The starting design was an antibody Fv modelled against methylenetetrahydrofolate reductase (NAD(P)H) from an unclassified Elusimicrobiota bacterium, possibly just one domain of the enzyme.

Target: MTVMEGQTLCPGVTEVRRITPTLFGVRVTHLLASKLKKLSELHRVNAKSDLFCFEVNPPDKSTEGALKRFKEIVVKAGLGPYFGIGTFPEF

Starting Fv: VH: EVQLQQSGPELEKPGASVKISCKASGYDIDDFVINWVKQSNGKSLEWIGNIVPFIDKVSYNQKFKGRATLTVDKSSSTAYMQLKSLTSEDSAVYYCARLDIYDPAKDYWGQGTTLTVSS VL: DIQMTQSPASLSASVGETVTITCRASKNVGKELAWYQQKQGKSPQLLVYNANKLGEGVPSRFSGSGSGTQFSLKINSLQPEDFGSYYCQHSYDEPLTFGGGTKLEIK

Co-folded model of the target and the binder:
């Protein structure tokens, strides 16, 4: 039986957690952290952190909603394929 | 060991204001969520609010909004809670509590500040 | 506001016994629940976060369980240093709220 990868996490994400009722953190693999460092919607705790924080408002203030919000952010930034969402354009 | 040092006991009259400080030397305040908690007469715990310094965000329990003000001074690694328009029901012990954003298994509490409001 | 109903309000037990303290939330809080210990005259200290994960340095005789609206703190093989007050607290929504506390007295 194949494990359904969409049930909790996605490629490149190692943890999703709540920090306050509306502030969530997504921990990513070391290699992917550098690709996220300039996204204005994601806040690093410090410059070396692999935990990226962002606000999630109702009704999505859950770890599932936070992961959904994170995916939207990275897709809009063109980084979706690093997290298993879509493919990069190639020639 | 990380230790939060709060300012000393306060004795105030009704109608006055008080500002309680909470300092942690040698640590980056941006790594923490700082909660303020009121303990009434050794029993009831109430959340006053929190401040998340690295995103400059403050949240208040509605019961204290308008009377409580939470601030930080990042250069001194000090958080402040100001409470105005004091009444005798504000007599309590006030705690700052710091949650490590990176590691939720770690919490740090100040020693508490006793506020007595009497005429 | 989410109300946290904690029981019992007080409890006496002997060293070596196992005790359980319960906490009920008025709304589903998932696993966003913590347990704190407060010894007489001291500030609270984290025992359990995320319902069932031990805080740093917390002895393994403590365990948390539950999700949603029903939560428990279990203390196995009570030690003299375990007396004091215990509080549950949710962090699902603002305001964060605490249970009314359980005072644990050792016989």

Numbering is sequential along each chain; VH or VL marks binder residues. The Fv sat over the target's R17–L23 stretch. VH F54 and I55 covered L23 and H43, CDR-H3 reached R17, I19, R27 and V45, and the light chain met R18 and P21. Salt bridges joined VH K57 to E55, VL E32 to R18, and VL D93 to K61.

All structures and effects here come from prediction, with nothing measured. Each step was compared with the reference, the best design up to that point.

## Step 1: VL Y92N

VL Y92N left predicted affinity about the same. In CDR-L3, asparagine kept the backbone hydrogen bond to target R18 and replaced tyrosine's packing with another hydrogen bond, apparently an even trade.

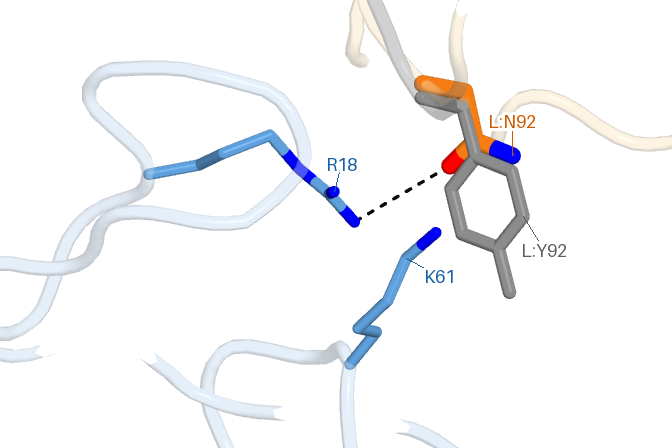
VL Y92N near target R18 and K61, with the old side chain gray, the new one orange and target residues blue. These views use one predicted model apiece and draw its polar contacts as dashes; the description keeps to bonds found in a majority of the models.

## Step 2: VH I55M

VH I55M was not expected to change affinity appreciably. Methionine, also hydrophobic, covered target L23 and H43 as isoleucine had. Elsewhere in CDR-H2, VH V52 replaced VH F54 against L23, and VH K57 lost its hydrogen bond to T22.

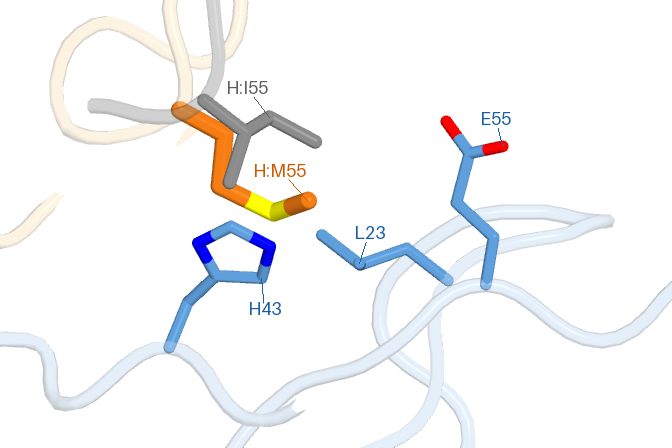
VH I55M with target L23, H43 and E55.

## Step 3: VH I101V / VL S91D

With VH I101V / VL S91D, predicted binding held steady. The shorter valine kept the backbone hydrogen bond to target R17 but lost contact with I19 and V45. Aspartate, like serine, only grazed R18 and P21, forming no salt bridge.

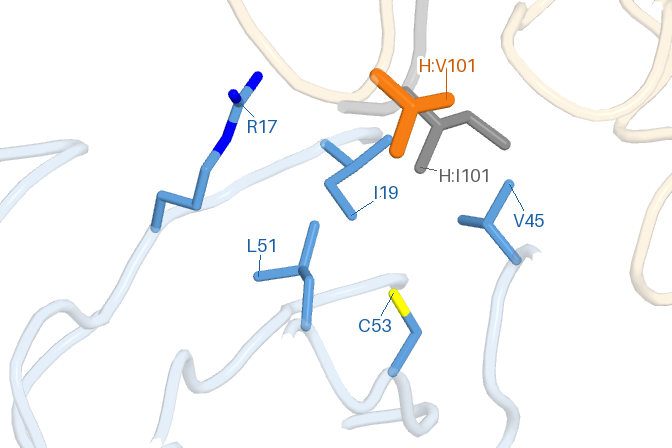
VH I101V with target R17, I19 and V45.

## Step 4: VH I101Y/D103Q

VH I101Y/D103Q was expected to reduce affinity. The variant could not be placed reliably, so its contacts are unknown. Tyrosine may have been awkwardly large where isoleucine met target I19 and V45, but removing the CDR-H3 charge near R17 could also have mattered.

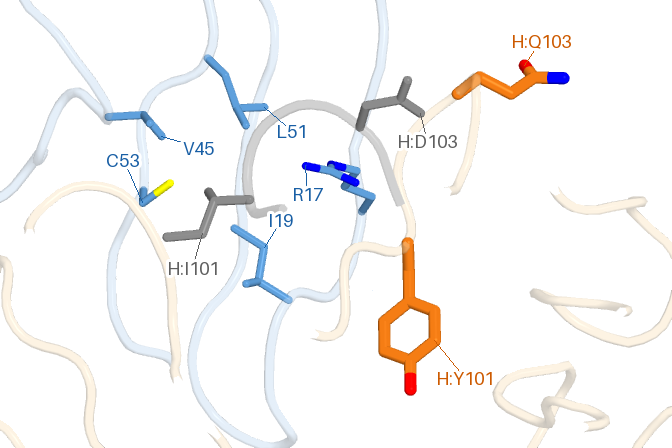
VH I101Y/D103Q laid onto the earlier design's pose, near target R17, I19 and V45.

## Step 5: VH V33T / VL E32S

Predicted affinity was lower with VH V33T / VL E32S. In CDR-H1, the more polar threonine loosened valine's contact with target T20. In CDR-L1, serine offered R18 a hydrogen bond in place of packing and a salt bridge. Either loss could have been responsible.

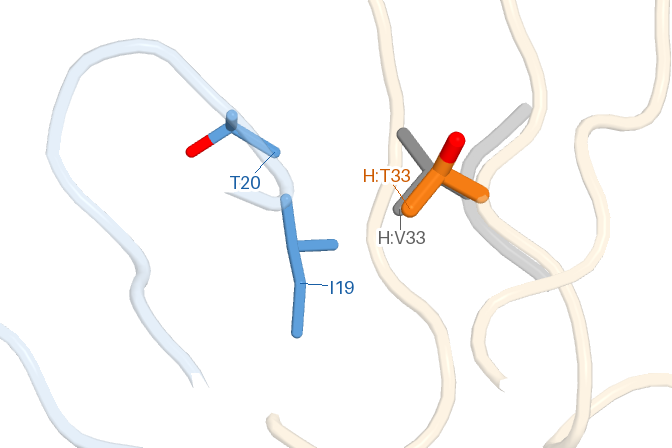
VH V33T with target I19 and T20.

## Step 6: VH I55L/I101V

VH I55L/I101V made little difference to predicted binding. Leucine moved from target L23 and H43 to E55, while valine this time retained isoleucine's contacts with R17, I19 and V45. Both sites seemed to tolerate modest aliphatic changes.

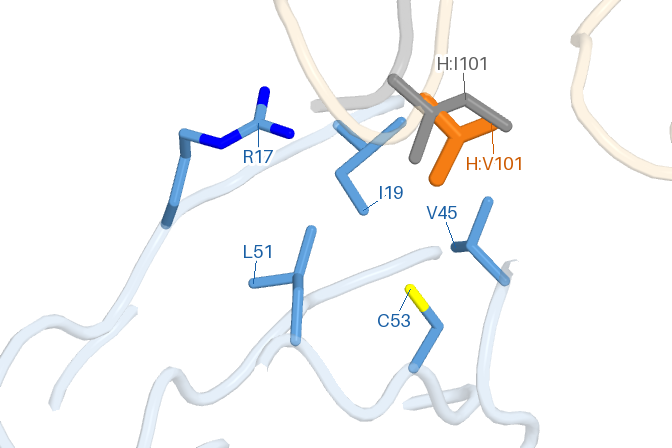
VH I101V beside target R17, I19 and V45.

## Step 7: VL Y92L

VL Y92L was predicted to boost binding, and it became the reference. Leucine only brushed target R18 and P21, losing tyrosine's packing and backbone hydrogen bond with R18. VH I55 shifted from L23 to E55. These contacts do not explain the gain, though the aromatic ring was evidently dispensable.

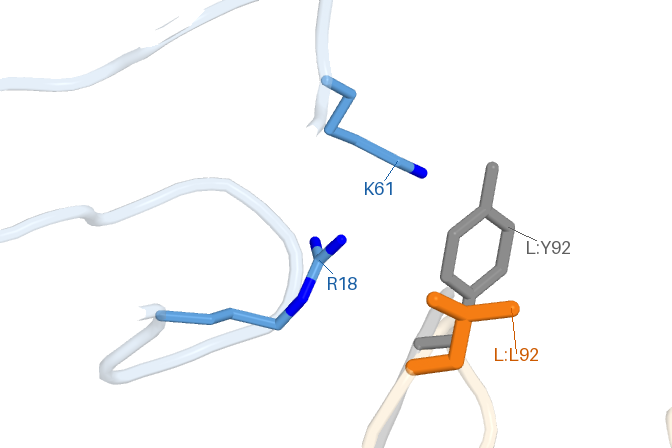
VL Y92L near target R18 and K61.

## Step 8: VH K57Q / VL E32G

VH K57Q / VL E32G was expected to reduce affinity sharply. No dependable binding geometry emerged. The edits removed the charges that had paired with target E55 and R18, a plausible cause, although their shares cannot be separated.

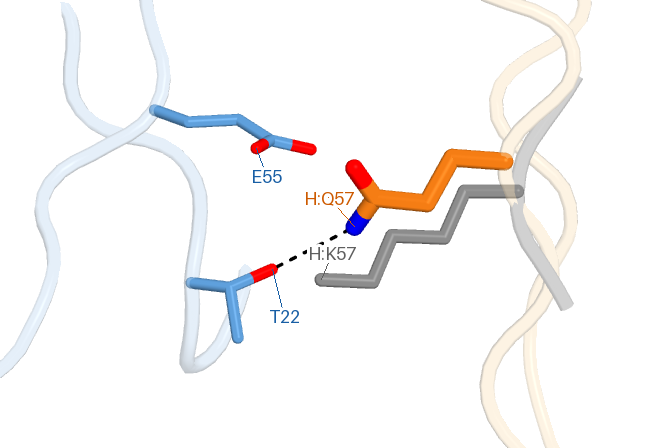
VH K57Q with target T22 and E55.

## Step 9: VH I101P

Predicted affinity was essentially unchanged by VH I101P. Proline preserved the backbone hydrogen bond to target R17 and the contact with I19, but not that with V45. VH L99 also reached I19, perhaps compensating, while VH Y102 lost its hydrogen bond to D50.

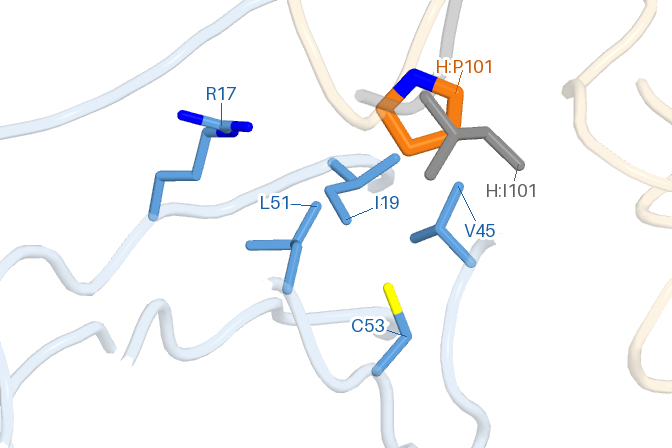
VH I101P with target R17, I19 and V45.

## Step 10: VL E32Q

VL E32Q was predicted to diminish binding greatly. Glutamine still lay against target R18 but could not form the salt bridge. CDR-H3 also lost contact with V45 and a backbone hydrogen bond to R27. Because this lone edit removed charge while preserving size, it strongly suggested that R18 needs an acidic partner.

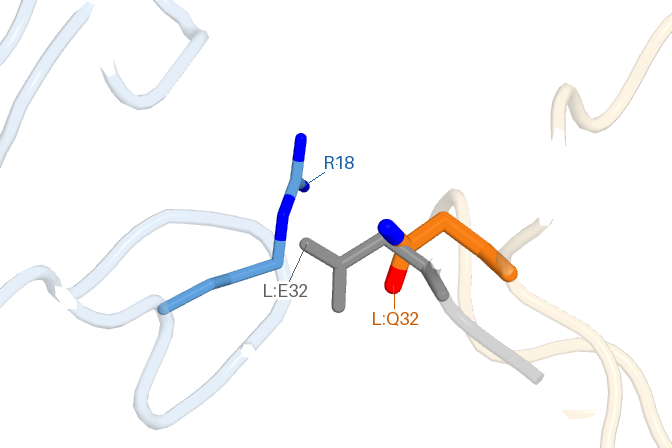
VL E32Q with target R18.

## Step 11: VH I101V/D107E

VH I101V/D107E was expected to enhance affinity, and both edits entered the reference. Valine kept the contacts with target R17, I19 and V45, and neither acid at VH 107 touched the target consistently. VH F54 gained contact with R44, and VH I55 with L23. The benefit may have been indirect, through loop positioning, but neither edit was tested alone.

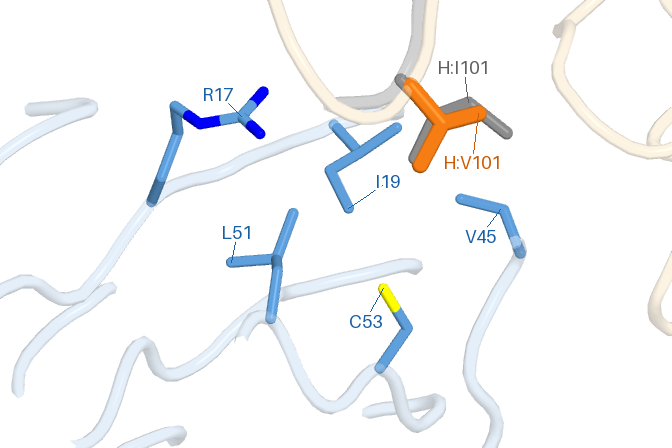
VH I101V near target R17, I19 and V45.

## Step 12: VL L96Y

Predicted affinity was far lower after VL L96Y. Leucine had rested against target P21, whereas the tyrosine variant had no trustworthy placement. There was probably too little room at this end of CDR-L3 for a long, rigid ring.

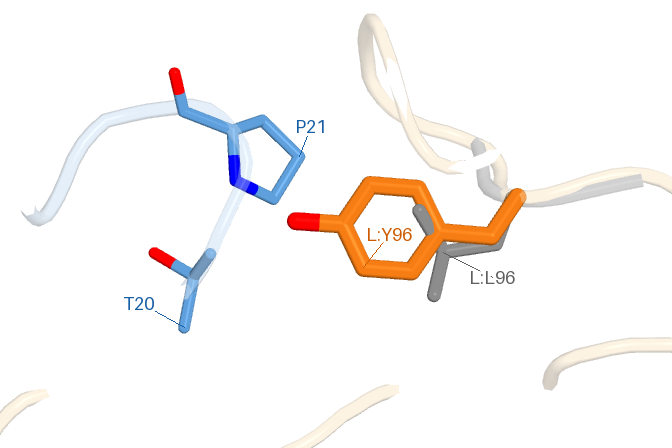
VL L96Y laid onto the earlier design's pose, with target T20 and P21.

## Step 13: VL E32D/D93S

VL E32D/D93S left predicted binding roughly level, and the reference stayed. The shorter aspartate maintained both packing and the salt bridge with target R18. Serine gave up the bridge to K61 and only skimmed P21, suggesting that this second charge pair mattered less.

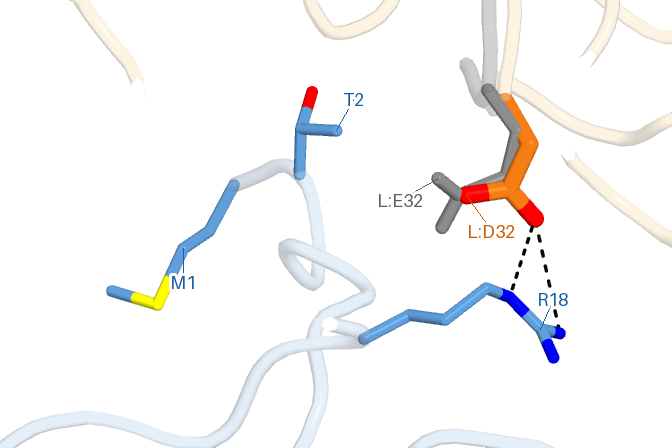
VL E32D with target R18, M1 and T2.

## Step 14: VH V101Y / VL E32W

VH V101Y / VL E32W was predicted to diminish binding severely. The resulting pose was too uncertain to read. Tryptophan removed the acid facing target R18, a loss that looked costly in step 10, and tyrosine added bulk where valine had met I19 and V45.

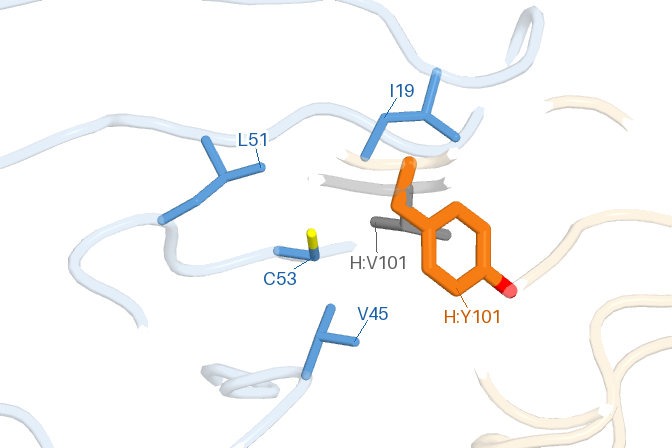
VH V101Y with target I19, V45, L51 and C53.

## Step 15: VH V101Y / VL D93F

With VH V101Y / VL D93F, predicted affinity was much lower. Tyrosine kept valine's contacts and added target L23, but VH F54 lost R44, V45 and C53, suggesting that the two rings competed for space. Phenylalanine gave up the K61 salt bridge for a glancing contact with P21, so it may share the blame.

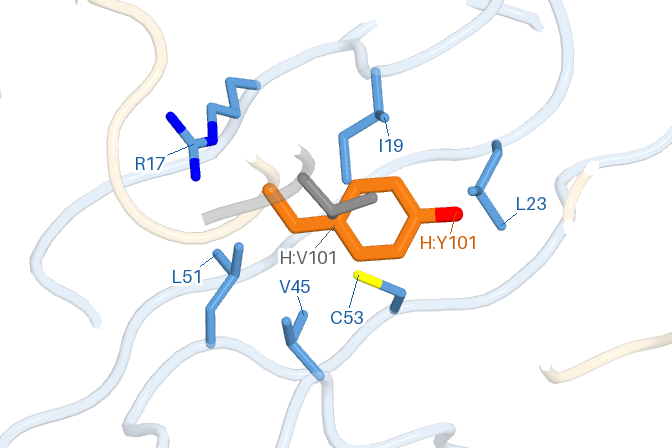
VH V101Y with target R17, I19, L23, V45 and C53.

## Step 16: VL S91T

VL S91T had no clear effect on predicted affinity. Both side chains remained at the fringe of target R18 and P21, so the added methyl group apparently had little to engage.

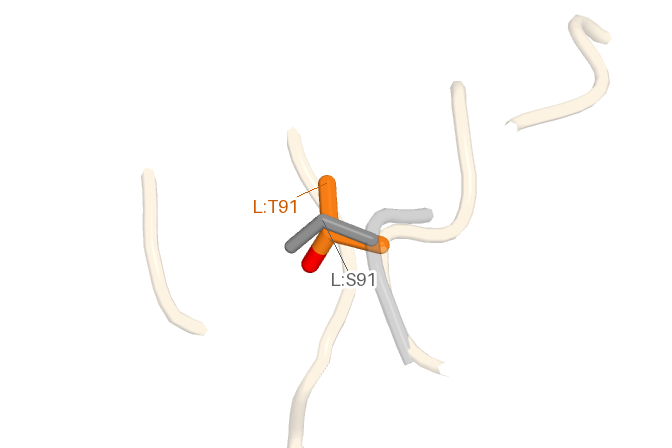
VL S91T, with no target residue close enough to be drawn.

## Step 17: VL K31S

For VL K31S, expected affinity stayed about where it was. Neither lysine nor serine at this CDR-L1 position made a lasting target contact, consistent with the charge being unimportant.

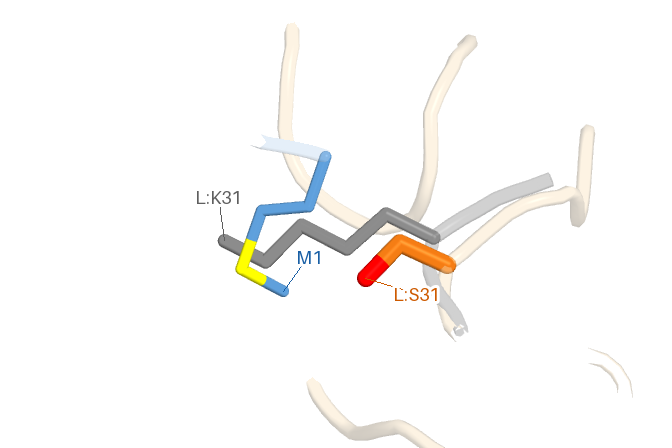
VL K31S with target M1.

## Step 18: VH Y102Q / VL E32D

Predicted affinity was higher with VH Y102Q / VL E32D, and both were kept. Glutamine retained the backbone hydrogen bonds to target R17 and R27. It exchanged tyrosine's side-chain contacts with R27, D50 and L51 for packing against V45 and S49 and a hydrogen bond to S49. Aspartate preserved the R18 salt bridge. The flexible amide may have suited that loop better, but neither edit was isolated.

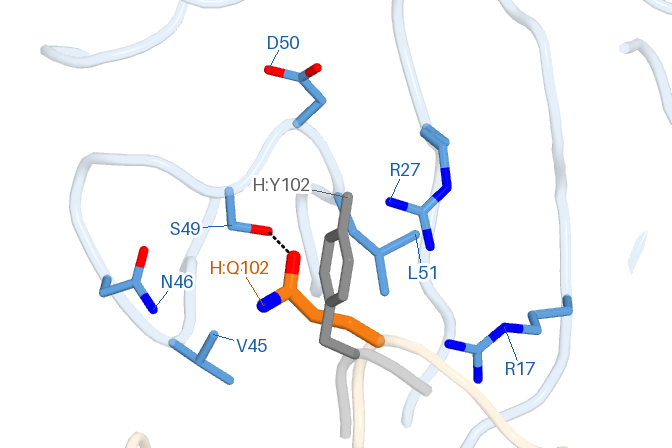
VH Y102Q with target R17, R27, V45, S49, D50 and L51.

## The resulting design

The best design carried VH I101V/Y102Q/D107E and VL E32D/Y92L. Its predicted affinity was far higher than the start's, with a confidently modelled interface. In that model, VL L92 again made the backbone hydrogen bond to target R18, and VL K53 formed a salt bridge with E5.

Final Fv: VH: EVQLQQSGPELEKPGASVKISCKASGYDIDDFVINWVKQSNGKSLEWIGNIVPFIDKVSYNQKFKGRATLTVDKSSSTAYMQLKSLTSEDSAVYYCARLDVQDPAKEYWGQGTTLTVSS VL: DIQMTQSPASLSASVGETVTITCRASKNVGKDLAWYQQKQGKSPQLLVYNANKLGEGVPSRFSGSGSGTQFSLKINSLQPEDFGSYYCQHSLDEPLTFGGGTKLEIK

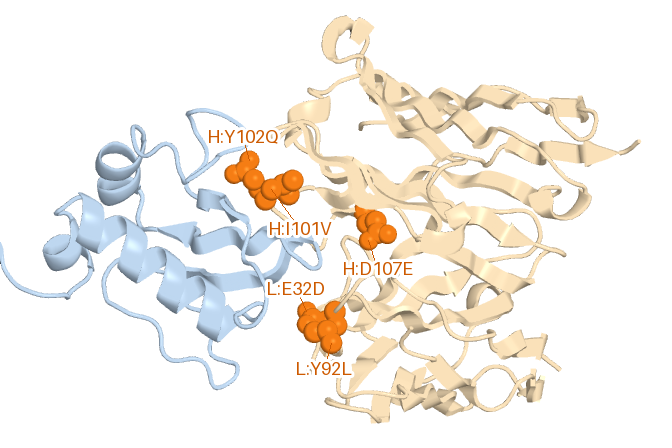
The whole final complex, with the target pale blue, the binder pale orange and side chains that differ from the start as orange spheres.

Above all, the predictions favored an acid, glutamate or aspartate, at VL 32 facing target R18. They also favored leucine over tyrosine at VL 96 against P21, and leucine over tyrosine or asparagine at VL 92. In CDR-H3, they favored a compact nonpolar residue at VH 101 near I19 and V45, with glutamine at VH 102 in the best combination and backbone hydrogen bonds to R17 and R27.

VH F54 and an aliphatic residue at VH 55 covered the patch around L23 and H43. VH V33 against T20 and VH K57 opposite E55 looked worth keeping, though each was changed only alongside VL 32. VL 31 and 91 tolerated the edits tried, and VL 93 accepted serine.

The predictions argued against neutralizing VL 32 and against tyrosine at VL 96. Tyrosine at VH 101 was also suspect, since every combination containing it had lower predicted affinity.